Tuning a minibinder against a Rap1a/Tai family immunity protein

The starting design is a 92-residue helical minibinder, and its target is a Rap1a/Tai family immunity protein from Desulfobulbus sp., or possibly one domain of it.

Target sequence: MKFFIVALSLLMASMAHAAENREFHVKNAEGLVEICGVSKEDPQYEKAKAFCHGYLVGAYQYYNATVEEKDRFICSSNQNISLSEVTNSFVAWAKRHPEYMKDQAADTLFRYLGEKYPCGSGK

Starting binder: MSKEERARENAKKLLEVIKEFLESGGIKEFLKGPEAFPDEFLEPMEYFLGLSAVMKNLIEPLDDPEERKEFLEELEKYKKEFEKEYEKLKKS

The predicted pose of the binder on its target:
């Protein structure tokens, strides 16, 4: 009983996950904000949240790889930061900054993160 | 440096970071880092879904579709390696 139920659940999750991951496309910051801001009532909410969280982490890893220590402008060490809090705050901030919506999504995200977590503000 | 040249350089750097994480035993070390949103666990698929989307953005300025395809294929190779290592960790 337990073994059969577990196997069935894993199979169902794998098929659903693969079929639905192709729907999200990020052309620019507007696209990212749209995905990250999807309402909890939307049937796509869990997939949009997963995509959004993955994008945030992947983009931050890209920042870590491409910005040399001397040029770092996002200083979030020593802060306990949740992906959900960053997501909601980023979406709200982005809506107040329509001038960035046609920029690359990662660049706009880094602008927010640098404004929210500036270097030298750890007092 | 042109937008295309910057895009190519940045896409290469992203692949190097991914390669380094896989070669160093990667998944848990990446997800443990205080600099990478500590305290929240990501499923491996969420991670690569995000990296795939970032790579697609980075390579968009490249004019040659075969070059864009090569970057995406290399990322897909690393994704498969990542999934293998993650499954091993779950079973150990």

The binder lays helix 3 along the target's helical surface from Ala50 to Tyr62. Helix 1 meets the target around Gln61, Tyr62 and Thr66, while a binder loop reaches target His53, Val57 and Leu83. Nothing here was made or measured: all structures and outcomes are computed. Each candidate adds substitutions to the baseline, the best design so far.

1. What does K13Y + E35A do? Result: The modelled interface deteriorates sharply. Binder Lys13 in helix 1 rests on target Thr66, while loop residue Glu35 has no lasting contact. The candidate cannot be placed reliably, and neither substitution can be singled out.

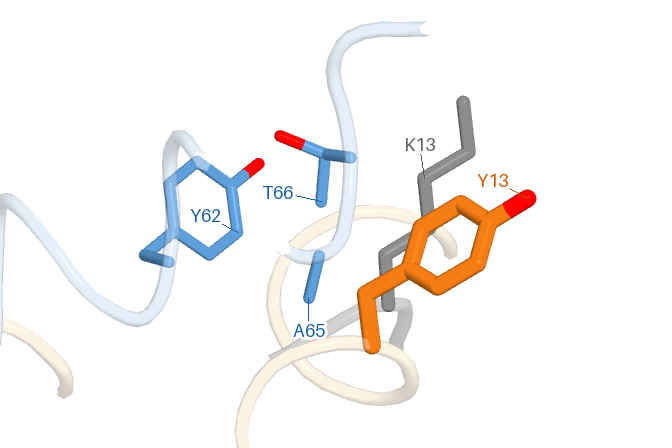
K13Y near target Tyr62, Ala65 and Thr66, with the old side chain gray, the new one orange and target residues blue. Dashes in these pictures mark polar contacts in a single prediction; the text counts only contacts that most of the models share.

2. How does F37I + L49F fare? Result: The modelled interface deteriorates. In the baseline, the binder's loop residue Phe37 covers target Val57 and Leu83, and Leu49 in helix 3 meets target Phe51. Both sites stay hydrophobic but change shape, and the candidate's placement is too uncertain to say which matters.

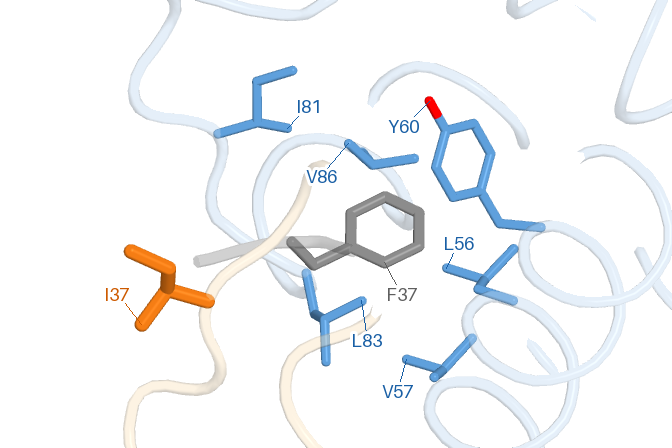
F37I, laid onto the earlier pose, with target Val57, Ile81 and Leu83.

3. What about P61E in helix 3? Result: The modelled interface improves greatly, giving a new baseline. Binder Pro61 has no stable contact, whereas glutamate reaches target Gln104, despite the like charge of target Asp107 nearby. The binder shifts, bringing its Glu43 against target Lys47 and Ala50. The new contact may help, as may removing a proline, which interrupts helical hydrogen bonding.

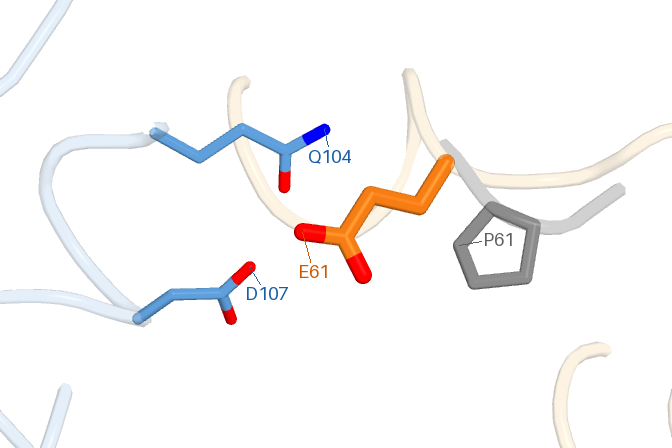
P61E with target Gln104 and Asp107, the old binder laid onto the new pose.

4. Does K56E make a difference? Result: The modelled interface improves, and the substitution is kept. Neither side chain at this helix 3 position holds a steady contact, so the charge reversal presumably acts indirectly. As the pose adjusts, binder Lys13 regains target Thr66 and binder Ala36 meets target Tyr60, while binder Glu43 loses its contacts.

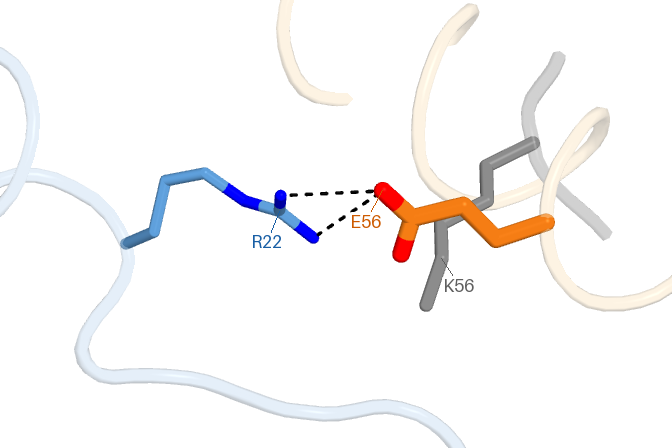
K56E with target Arg22.

5. What follows from N10Y + E40T? Result: There is a large deterioration in the modelled interface. Binder Asn10 in helix 1 hydrogen-bonds to target Tyr62; tyrosine keeps the contact but not the bond. In the loop, binder Glu40 lies against target Ser82 and Leu83, bonding to the latter's backbone, whereas threonine only grazes target His53. Either loss could contribute.

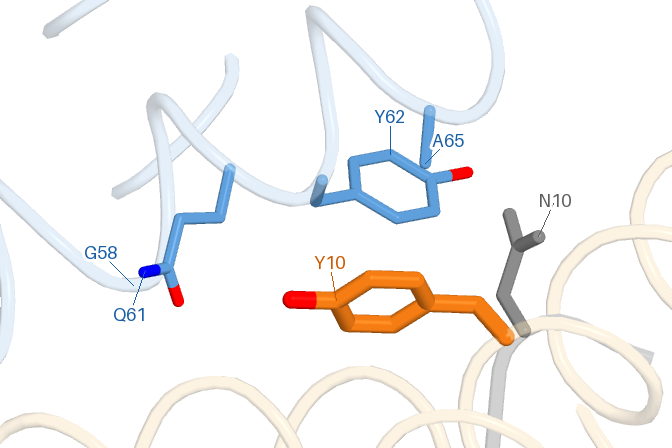
N10Y with target Gln61, Tyr62 and Ala65, the old binder laid onto the new pose.

6. What happens with Y47M? Result: The modelled interface deteriorates badly. Binder Tyr47 in helix 3 spans target Val57, Gly58 and Gln61. Methionine instead meets target Ala50, His53 and Gly54, with the binder docked differently. The broad, rigid ring probably steadies the pose in a way a flexible chain cannot.

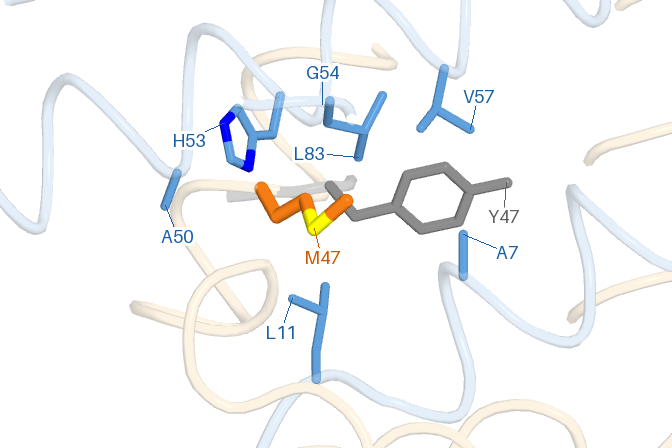
Y47M with target Ala50, His53, Gly54 and Val57, the old binder laid onto the new pose.

7. How does G50I play out? Result: The modelled interface deteriorates steeply, and no dependable pose emerges. Binder Gly50 in helix 3 just brushes target Gly54, Tyr55 and Gly58. Glycines let helices approach closely, so a branched side chain probably has no room here.

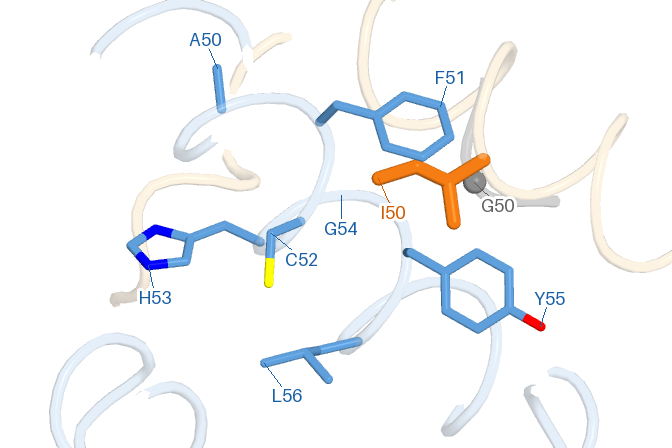
G50I, laid onto the earlier pose, with target Phe51, Gly54 and Tyr55.

8. And next door, L51I? Result: The modelled interface deteriorates. Binder Leu51 sits on target Gly58; isoleucine also reaches Gly54, but the binder shifts and its Ala36 and Phe37 lose contacts. Branching nearer the backbone may fit this flat surface less well.

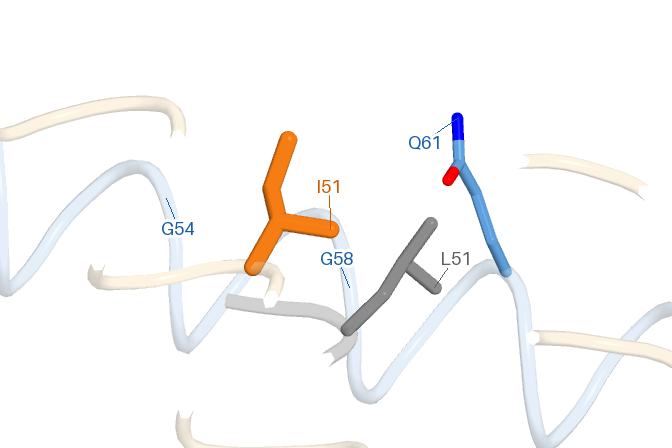
L51I with target Gly54, Gly58 and Gln61.

9. What does L58F bring? Result: A large deterioration of the modelled interface. Binder Leu58 in helix 3 leans on target Tyr62, and phenylalanine extends to target Gln104, Ala106 and Phe110 as well. The added contacts do not explain the outcome, though the ring may crowd the site.

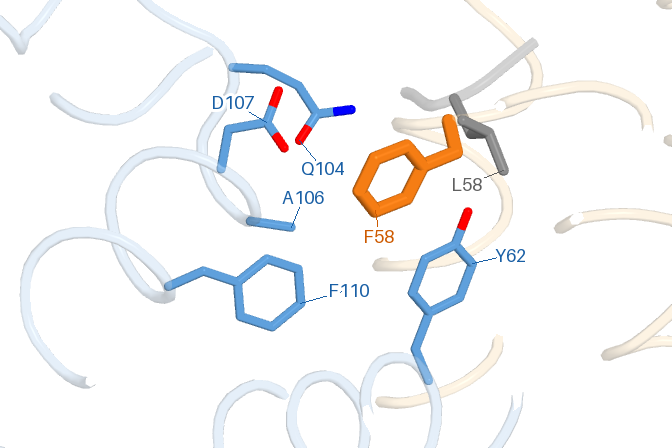
L58F with target Tyr62, Gln104, Ala106 and Phe110.

10. What is the effect of G50W? Result: Again the modelled interface deteriorates severely. Binder Gly50 lies close over target Gly54 and Gly58, and with tryptophan there the binder has no trustworthy placement. As with isoleucine, lack of space is the likely reason.

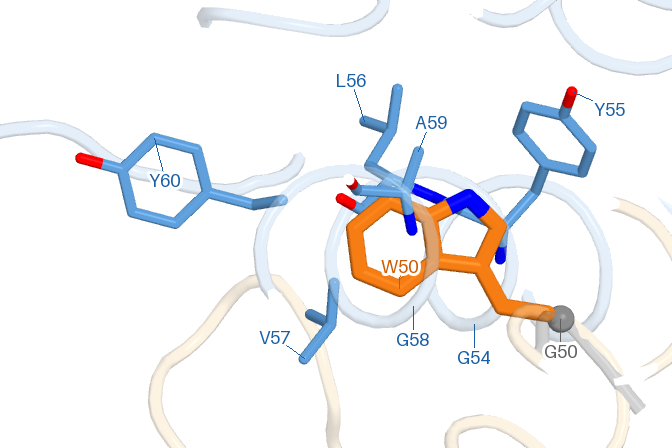
G50W, laid onto the earlier pose, with target Gly54, Tyr55 and Gly58.

11. How does L14A compare? Result: The modelled interface deteriorates. Both side chains at this helix 1 position touch target Tyr62, but with alanine the pose slips and binder Asn10 leaves target Thr66. Leucine's larger nonpolar surface probably helps seat the helix.

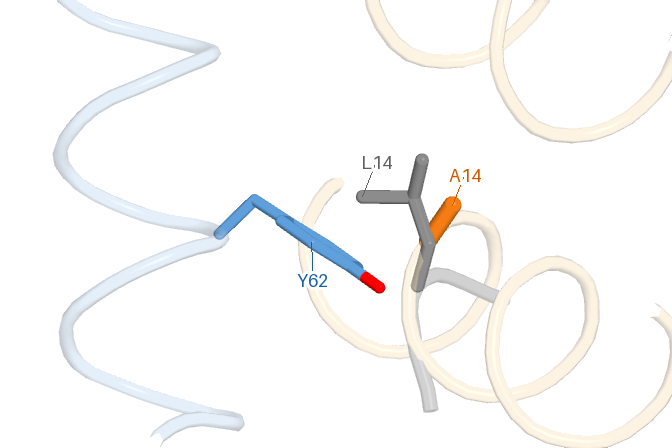
L14A with target Tyr62.

12. What comes of F30M + V54I? Result: The modelled interface improves, and both join the baseline. Binder position 30, in helix 2, has no persistent target contact before or after. In helix 3, Ile54 keeps valine's partners, target Tyr55, Ala59 and Tyr62. Binder Ala53 gains target Val26, while binder Ala36 and Phe37 lose contacts. Isoleucine may fill its hydrophobic site better, but the two effects cannot be separated.

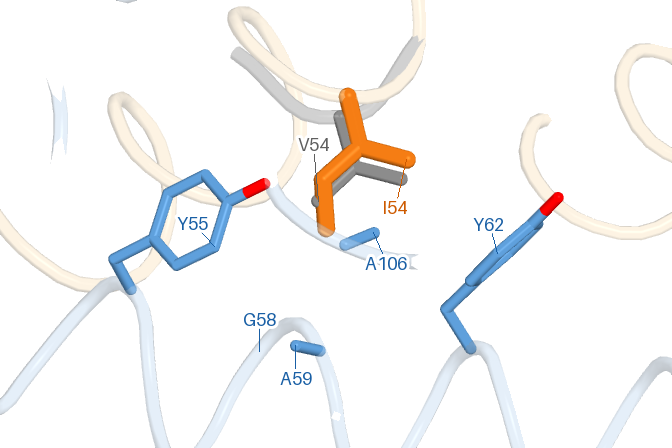
V54I with target Tyr55, Ala59 and Tyr62.

13. Where does I54T + E61Y lead? Result: The modelled interface deteriorates heavily. Binder Thr54 hydrogen-bonds to the backbone of target Tyr55 but loses isoleucine's contact with target Tyr62. Binder Tyr61 retains the hydrogen bond that glutamate now makes to target Gln104 and adds one to Asp107. The pose moves, pulling binder Leu42 off target His53 and Val57. New polar bonds may not repay lost hydrophobic packing, though neither substitution is tested alone.

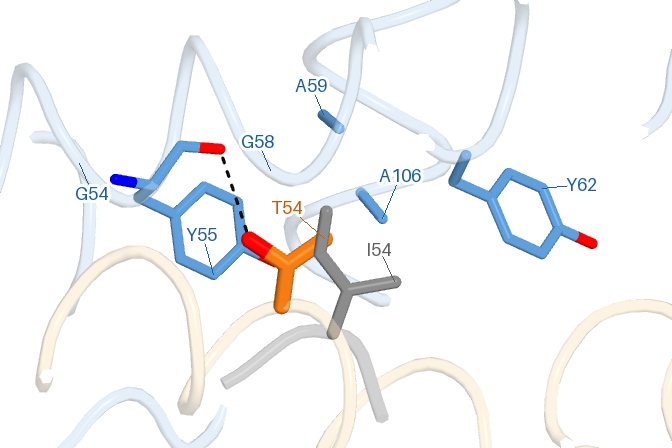
I54T with target Tyr55, Gly58, Ala59 and Tyr62.

14. Does L49A matter? Result: The modelled interface is essentially unchanged, so the baseline stands. Alanine in the binder still touches target Phe51, suggesting that leucine's extra bulk contributes little.

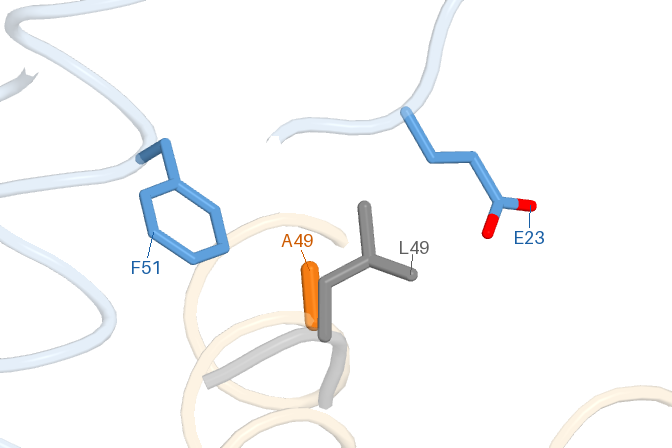
L49A with target Glu23 and Phe51.

15. What does N10H do? Result: The modelled interface holds about level, and the baseline keeps Asn10. Histidine preserves the hydrogen bond to target Tyr62 and the contact with target Thr66, which probably explains the tolerance. A new salt bridge from binder Arg6 to target Asp107 brings no evident gain.

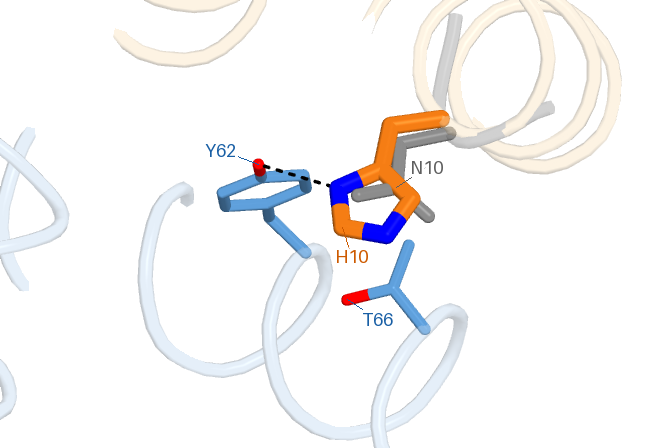
N10H with target Tyr62 and Thr66.

16. How about L49K? Result: Little changes in the modelled interface, and Leu49 stays. The binder's lysine also lies against target Phe51, plausibly through its nonpolar stem. Binder Glu61 loses its hydrogen bond to target Gln104, so that bond seems dispensable here.

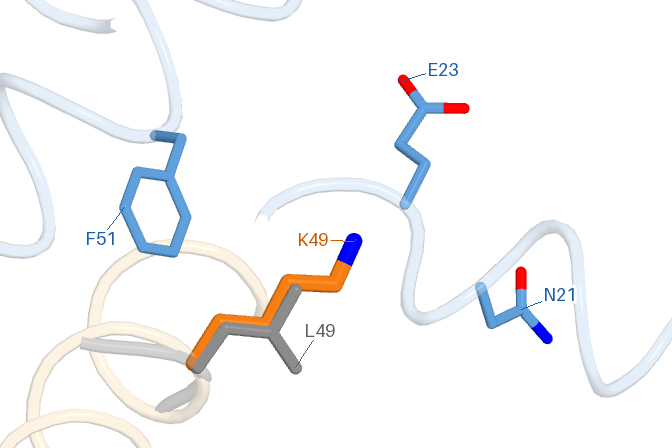
L49K with target Asn21, Glu23 and Phe51.

17. What happens with L58A? Result: The modelled interface deteriorates. Alanine scarcely reaches target Tyr62, where binder Leu58 makes firm contact, and binder Asn10 loses its hydrogen bond to the same tyrosine. Together with L58F, this suggests that the site suits a medium-sized side chain.

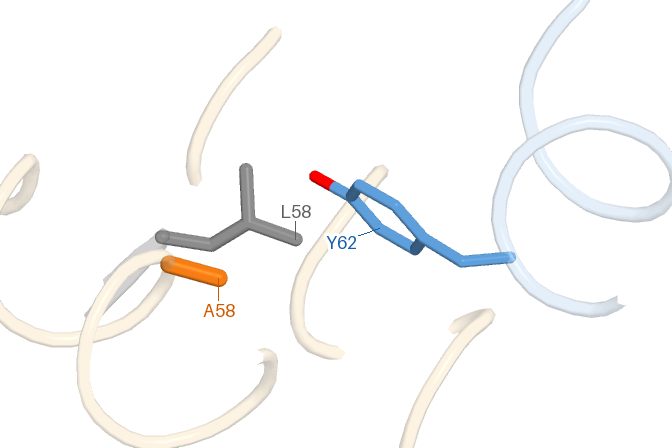
L58A with target Tyr62.

The best design overall is candidate 12, carrying F30M + V54I + K56E + P61E. Its modelled interface is confidently placed and greatly improved over the start.

Final binder: MSKEERARENAKKLLEVIKEFLESGGIKEMLKGPEAFPDEFLEPMEYFLGLSAIMENLIEELDDPEERKEFLEELEKYKKEFEKEYEKLKKS

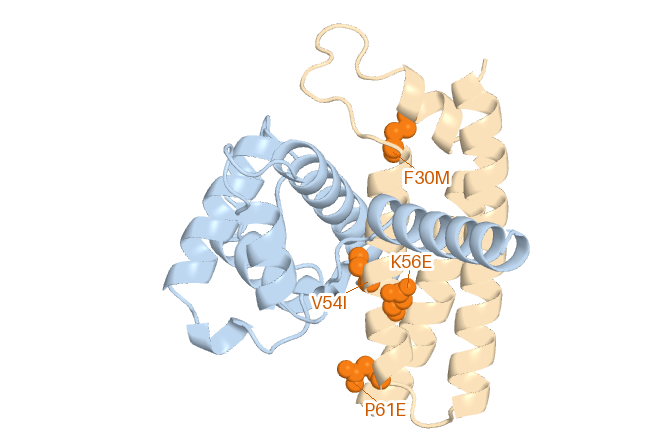
The final complex, target pale blue and binder pale orange, with side chains that differ from the start as orange spheres.

So what does this target want? The predictions favor a helix lying close over target Gly54 and Gly58, with glycine at binder position 50, flanked by aromatic Tyr47 and by Leu51. They also favor surrounding target Tyr62 with the binder's aliphatic Leu14, Ile54 and Leu58, plus a hydrogen-bonding asparagine or histidine at position 10.

Toward the edges, binder Leu42 covers target His53 and Val57, binder Glu46 forms a salt bridge with target Lys47, and binder Asn57 bonds to the backbone of target Val26, though none is varied here. Glutamate is favored over proline at binder position 61 and over lysine at 56, while position 49 tolerates leucine, alanine or lysine.

The predictions argue against bulk at binder position 50, methionine at 47, isoleucine at 51, alanine at 14, and either alanine or phenylalanine at 58. Extra contacts alone do not make a better modelled interface: a close fit over the target's glycines and around its Tyr62 appears to count for more.